Engineer: One phenylalanine stands out at this site on the calmodulin mutant SYNCAM35, wedged between two helices of our minibinder.

The target sequence is MAALNDEHIAEIREAFSLFDKTGDGTIPTGSISELLRALCQNPTEAEIREILNGLPAGTSSVDFQTFLSILQRPGGFKPAGEVEEFVQAFQVFDKDNSGYISVGELRYVLTSLGDKLTEAEVDELLKGVEIGKDGAINYEEFVKMLINS

The starting binder is MSASERRRREMRELLEAFRDLVHLAIRVLKRRVGLSVREVLALYRAADRIYREQLRRVDAGPPSDEDIRRFRRFAIIYILALLLYFLRRRRRR

In silico complex, binder last:
Amino acid sequence: MAALNDEHIAEIREAFSLFDKTGDGTIPTGSISELLRALCQNPTEAEIREILNGLPAGTSSVDFQTFLSILQRPGGFKPAGEVEEFVQAFQVFDKDNSGYISVGELRYVLTSLGDKLTEAEVDELLKGVEIGKDGAINYEEFVKMLINS
Amino acid sequence: MSASERRRREMRELLEAFRDLVHLAIRVLKRRVGLSVREVLALYRAADRIYREQLRRVDAGPPSDEDIRRFRRFAIIYILALLLYFLRRRRRR
């Protein structure tokens, strides 16, 4: 079987249809980047420029087959990340290489963003998490626990 | 290069790293809990709003060292909150 089975095609058509506002089977070229991300690709701005530059001059919309060719381009999909990829990515942000986050800050984000969990709901999510005396959580161990469980 | 130009560059680099980190989180979540296309799109859009807001602030004026430190910590916390929420709450539904 090729890389795409019927379930994959159905998912891609569903995503495409979210951007086909006129129902004419096309999407604006300006929607390509967001649609690729909705299908779990992470194109750079340079990649998007290359994709758009590969279209005929004056092209303002693409049909499903053209989009499918863009989606299946070499290097579009990447393998799923490992725990170590997360740890390395976090180290970009952890300038002092502390290795820790605050449970207080985590609780604040969970109670303040999105669906705004209650404190009781947050307590339930944090069951079994190793928390130091000072409220510190080792984020490498935390990520390992979350991803490997 | 001036100190303020260095801070702008640093924040822009952190913003690009944040987008990459969001992408990693979404890929794990889609694999582990089976996110729909609409859910994936919603997660990218939420992160994109954060990205765009921070970028507008950087373009309006150089971030302070404190702004950069806050964003660094926010980025890690945001991703761990996202993973915790979906990986544990989704299994309880």

What surrounds it?

Analyst: That is the target's Phe93, which forms a hydrophobic surface with Phe86 and Phe90 against binder helices 1 and 3. Helix 2 lies near the target's Ala15 and Ala38. Every structure and outcome here is computed, so binding is a model's forecast and never a measurement. Swapped residues are the binder's, and their partners are the target's. Each step is compared with the template, the best design so far.

Engineer: The first step is Val28 to Leu and Tyr85 to Arg. The valine touches Phe86, and the tyrosine hydrogen-bonds to Asp115 beside Leu117.

Analyst: Predicted affinity holds steady. Leu28 adds Val83 and Leu146, while Arg85 bonds to the backbone of Leu113 and Asp115 but leaves Leu117. Gains and losses may cancel.

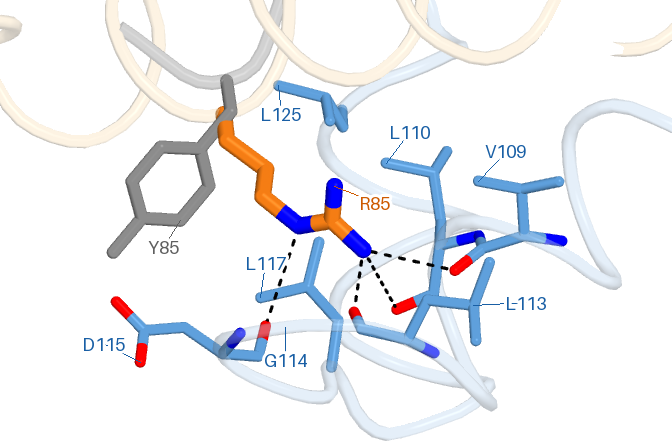
Tyr85 to Arg near the target's Leu113, Asp115 and Leu117, with the old side chain gray, the new one orange and target residues blue. Only one of the repeated predictions is pictured each time, with dashes for its possible hydrogen bonds; the description keeps to bonds found in a majority of the models.

Engineer: What about Leu14 to Arg, Leu21 to Phe and Arg73 to Phe? Both leucines touch Phe93, Leu21 also meets Phe86 and Phe90, and Arg73 pairs with Glu105.

Analyst: Predicted affinity falls sharply. Phe21 keeps its aromatic neighbors, but Arg14 only grazes Phe93, and Phe73 cannot form the salt bridge. Either loss, or crowding by Phe21, could contribute.

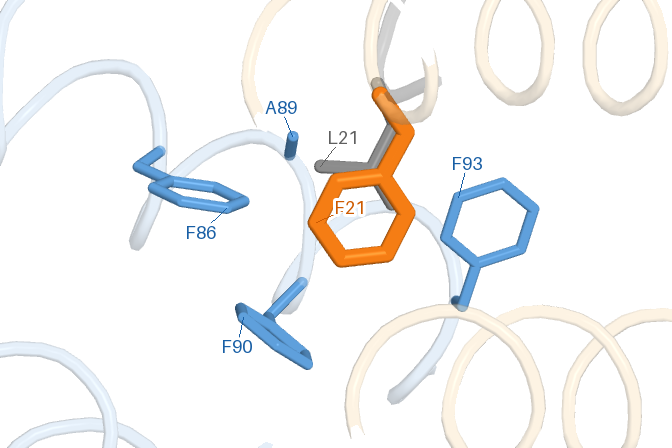
Leu21 to Phe among the target's Phe86, Ala89, Phe90 and Phe93.

Engineer: On helix 2, take Arg38 to Tyr and Tyr44 to Glu. They start against Leu18 and Arg37, respectively.

Analyst: Predicted binding is about the same. Tyr38 has no lasting partner, and Glu44 forms a salt bridge with Arg37, perhaps compensating.

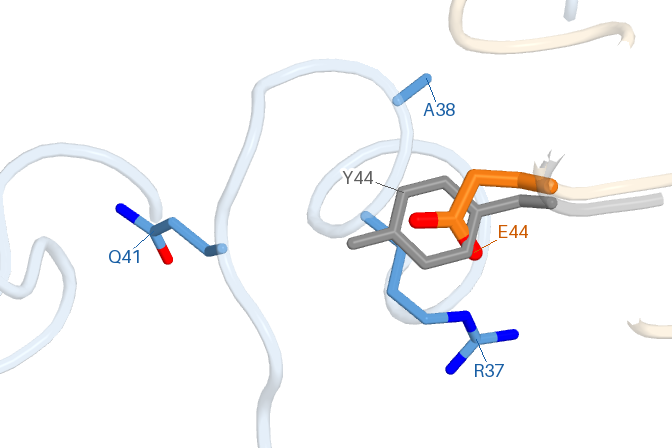
Tyr44 to Glu beside the target's Arg37, Ala38 and Gln41.

Engineer: And Leu24 to Met with Ile76 to Val? Leu24 rests on Glu85 and Phe86, and Ile76 on Phe90, Phe93, Asp94 and Ile101.

Analyst: The pair is predicted to diminish binding. Met24 adds Ala89, and Val76 trades Ile101 for Tyr139. The shorter valine may underfill its pocket, though methionine could share the blame.

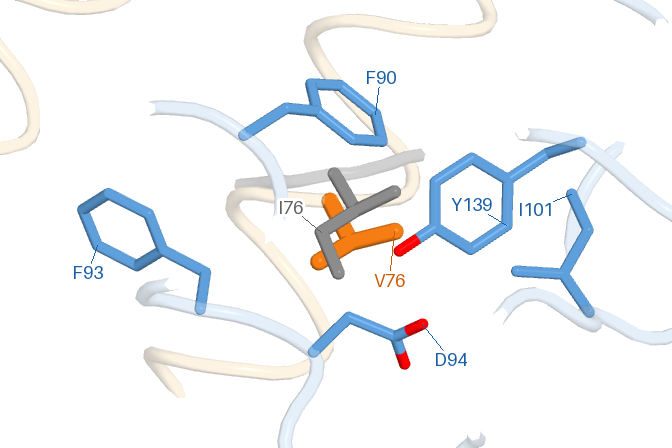
Ile76 to Val among the target's Phe90, Phe93, Ile101 and Tyr139.

Engineer: Next come Leu21 to Gly and Leu83 to Glu, where both leucines touch Phe86.

Analyst: Predicted affinity falls. Gly21 loses Phe90 and Phe93, and Glu83 sets a charge against Phe86. Both seem ill suited to a greasy surface, and glycine can also loosen a helix.

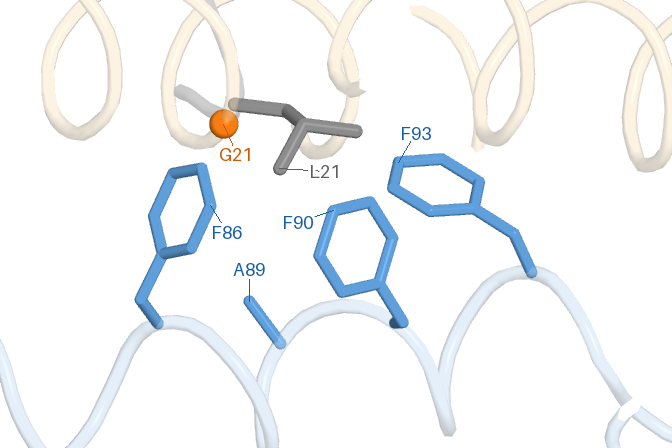
Leu21 to Gly facing the target's Phe86, Phe90 and Phe93.

Engineer: Consider Asp20 to His, Ala75 to Gln and Arg91 to His. Asp20 hydrogen-bonds to Asn42, Ala75 meets Phe93, and Arg91 brushes Ser149.

Analyst: Together they are predicted to diminish binding. His20 drops the hydrogen bond, His91 has no steady partner, and Gln75 stays on Phe93. The lost bond or glutamine's polar bulk might explain it.

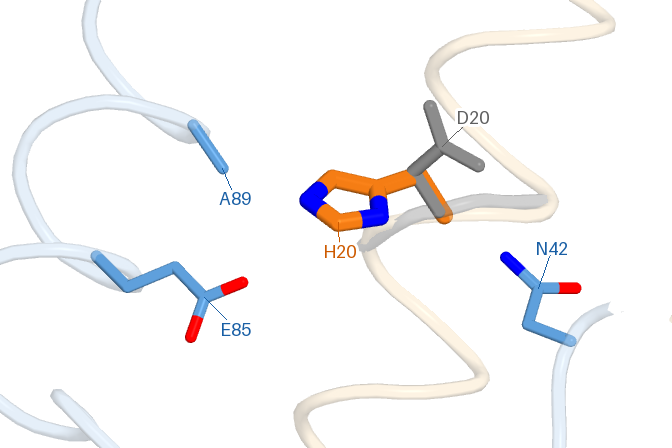
Asp20 to His near the target's Asn42, Glu85 and Ala89.

Engineer: How about Arg19 to Lys and Arg32 to Phe? Arg19 pairs with Glu45 near the like-charged Arg37. Arg32 touches Ile147 and bonds to its backbone and that of Ser149.

Analyst: Predicted affinity hardly moves. Lys19 sheds both attraction and repulsion. Phe32 keeps Ile147 without the hydrogen bonds, which may be dispensable or made up by new ones from the binder's Arg91.

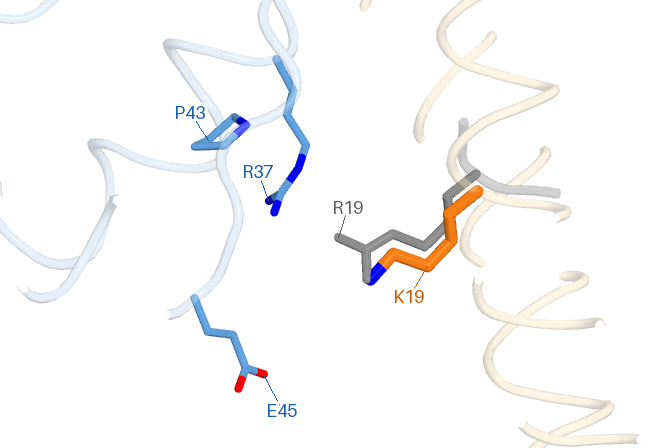
Arg19 to Lys near the target's Arg37, Pro43 and Glu45.

Engineer: Suppose we take Arg31 to Trp and Arg32 to Ala. Arg31 skims Ala80 and Gly81, and Arg32 has those same backbone bonds.

Analyst: Predicted affinity rises, and both swaps enter the template. Neither new residue holds a firm contact in this comparison, although the binder's Ile79 gains Phe86. The contacts offer no clear explanation.

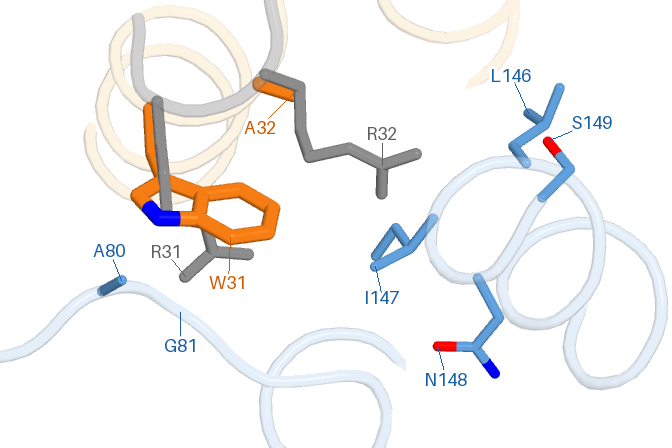
Arg32 to Ala and Arg31 to Trp near the target's Ala80, Gly81, Ile147 and Ser149.

Engineer: From there, what do Arg73 to Tyr and Ala81 to Gly do? Arg73 has its Glu105 salt bridge, and Ala81 touches Leu110.

Analyst: They are predicted to diminish binding. Tyr73 hydrogen-bonds to Glu105 and the Ser102 backbone, while Gly81 loses Leu110. Neutral bonds may not replace a charge pair, or glycine may weaken the helix.

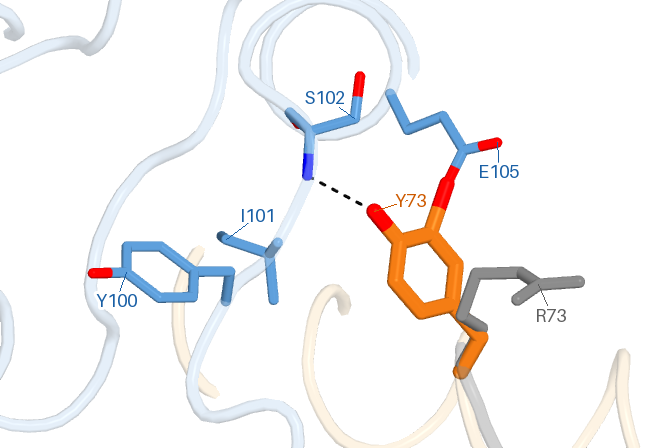
Arg73 to Tyr beside the target's Ser102 and Glu105.

Engineer: Now Ala42 to Arg, Tyr44 to Ser and Arg72 to Ala. Ala42 has no regular partner, and Tyr44 leans on Arg37. Arg72 bonds to the Val92 and Phe93 backbone, next to Lys95.

Analyst: This step is predicted to boost binding, so the template takes all three. Arg42 remains unpartnered and Ser44 nearly leaves Arg37. Ala72 still touches Phe93 and Lys95, and the binder's Glu10 gains a salt bridge to Lys95. Removing a positive charge near that lysine may help, but no swap is isolated.

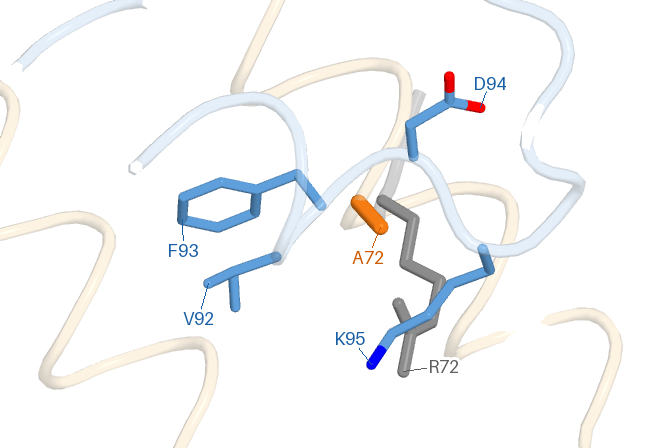
Arg72 to Ala beside the target's Val92, Phe93 and Lys95.

Engineer: What of Val37 to Pro and Ile77 to Ala? Val37 meets Glu11 and Ala15, and Ile77 reaches Ile101, Glu105, Leu106 and Val109.

Analyst: Predicted affinity stays level. Pro37 adds Glu14, while Ala77 gives up Leu106 and Val109, surprisingly without an evident net cost.

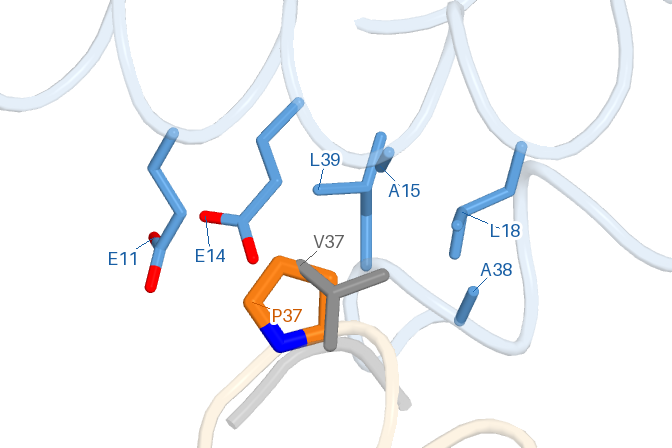
Val37 to Pro near the target's Glu11, Glu14 and Ala15.

Engineer: Then Arg49 to Ala and Ile79 to Met? Arg49 has no stable contact, while Ile79 lies against Phe86 and Phe90.

Analyst: Here predicted affinity falls. Ala49 stays unengaged and Met79 keeps both rings, but the binder's Leu80 loses Val143 and its Leu84 loses Leu110. Methionine's different shape may disturb neighboring packing.

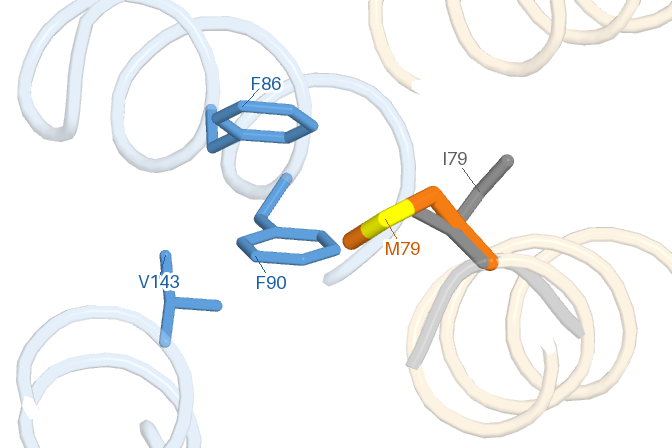
Ile79 to Met by the target's Phe86, Phe90 and Val143.

Engineer: Take Arg19 to Thr, Arg42 to Tyr and Leu80 to His. Arg19 now just brushes Asn42, Arg42 is free, and Leu80 sits among Phe90, Ile101, Tyr139, Phe142 and Val143.

Analyst: Predicted binding is essentially unchanged. Thr19 and Tyr42 make only glancing contacts. His80 retains every partner but Val143, so its ring may fit adequately among the aromatics.

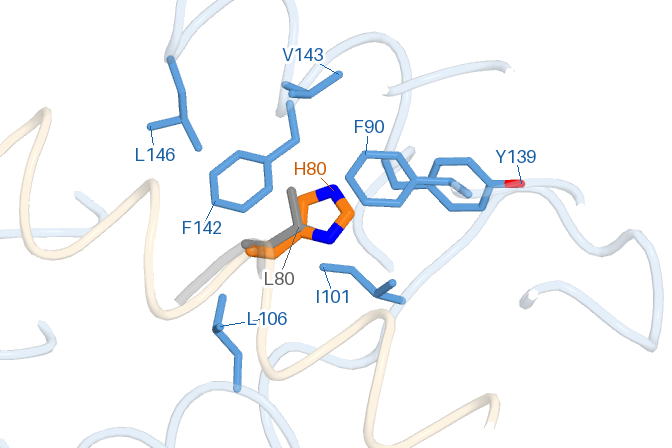
Leu80 to His among the target's Phe90, Ile101, Tyr139, Phe142 and Val143.

Engineer: What if Val37 to Pro, at Glu11 and Ala15, accompanies Ile79 to Met, at Phe86 and Phe90?

Analyst: That is predicted to diminish binding greatly. Pro37 again adds Glu14, but Met79 loses Phe86. Both designs with Met79 fare worse, which casts suspicion on it without isolating it.

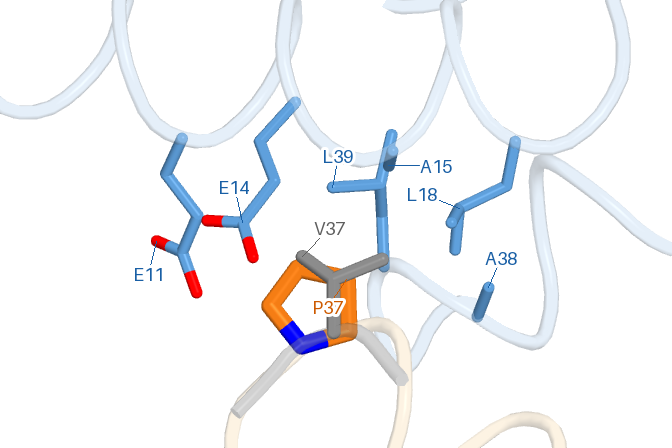
Val37 to Pro beside the target's Glu11, Ala15 and Leu18.

Engineer: And Val37 to Pro with Tyr85 to Arg? The valine has the same neighbors, and the tyrosine starts at Asp115 and Leu117.

Analyst: Predicted affinity falls steeply. Pro37 sits as before, while Arg85 merely skims its surroundings. Missing the backbone bonds it made in the first step may matter, but template and companion swap both differ.

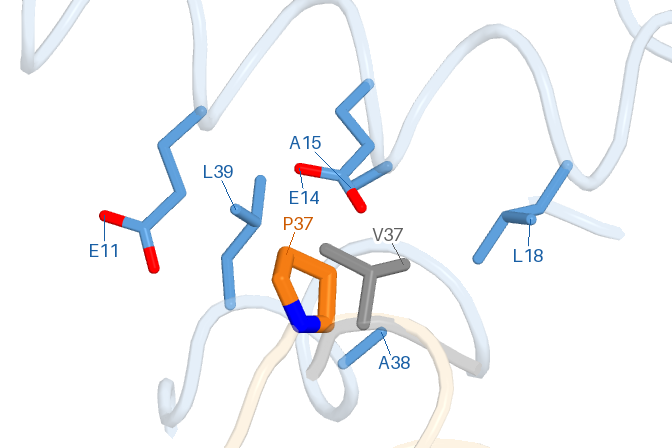
Val37 to Pro facing the target's Glu11, Glu14 and Ala15.

Engineer: How does Val37 to Pro fare with Val40 to Ala? Val37 borders Glu11 and Ala15, and Val40 touches Ala38 and Cys40.

Analyst: There is no real shift in predicted affinity. Pro37 keeps both partners, and Ala40 retains only Ala38. Proline seems tolerable near this helix's start, at least with some companions.

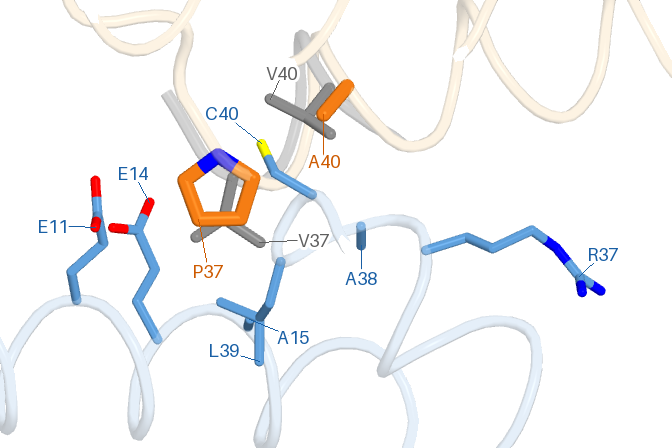
Val37 to Pro and Val40 to Ala near the target's Glu11, Ala15, Ala38 and Cys40.

Engineer: Which design comes out best?

Analyst: The template carrying Arg31 to Trp, Arg32 to Ala, Ala42 to Arg, Tyr44 to Ser and Arg72 to Ala. Its interface is confidently modelled, and its predicted affinity exceeds that of the start.

Its sequence is MSASERRRREMRELLEAFRDLVHLAIRVLKWAVGLSVREVLRLSRAADRIYREQLRRVDAGPPSDEDIRRFARFAIIYILALLLYFLRRRRRR

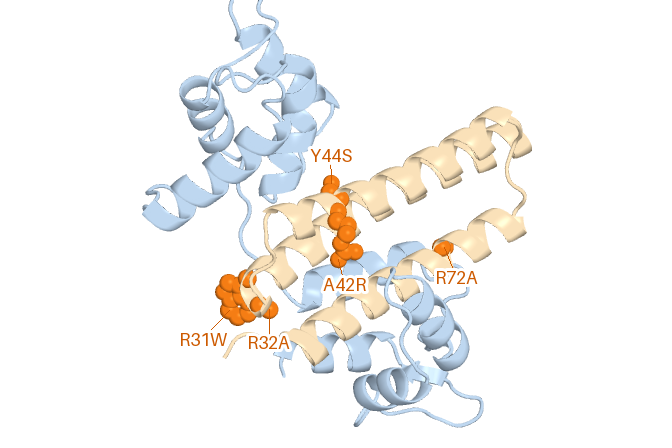
The final complex, with the target pale blue, the binder pale orange and side chains that differ from the start as orange spheres.

Engineer: So what does this target want from a binder?

Analyst: The predictions favor aliphatic side chains against its Phe86, Phe90 and Phe93, supplied by the binder's Leu14, Leu21, Leu24, Ile76, Ile79 and Leu83. Around them, they favor keeping Asp20 for the target's Asn42, Arg73 for its Glu105 and Tyr85 for its Asp115. The best design has alanine at binder positions 32 and 72, while 77 and 80 appear more forgiving than their contacts suggest.

The predictions argue against charges on the phenylalanine surface, glycine at binder positions 21 and 81, aromatics at 73, methionine at 79 and combining Pro37 with Arg85. Since the swaps come in groups, each of these preferences remains an inference.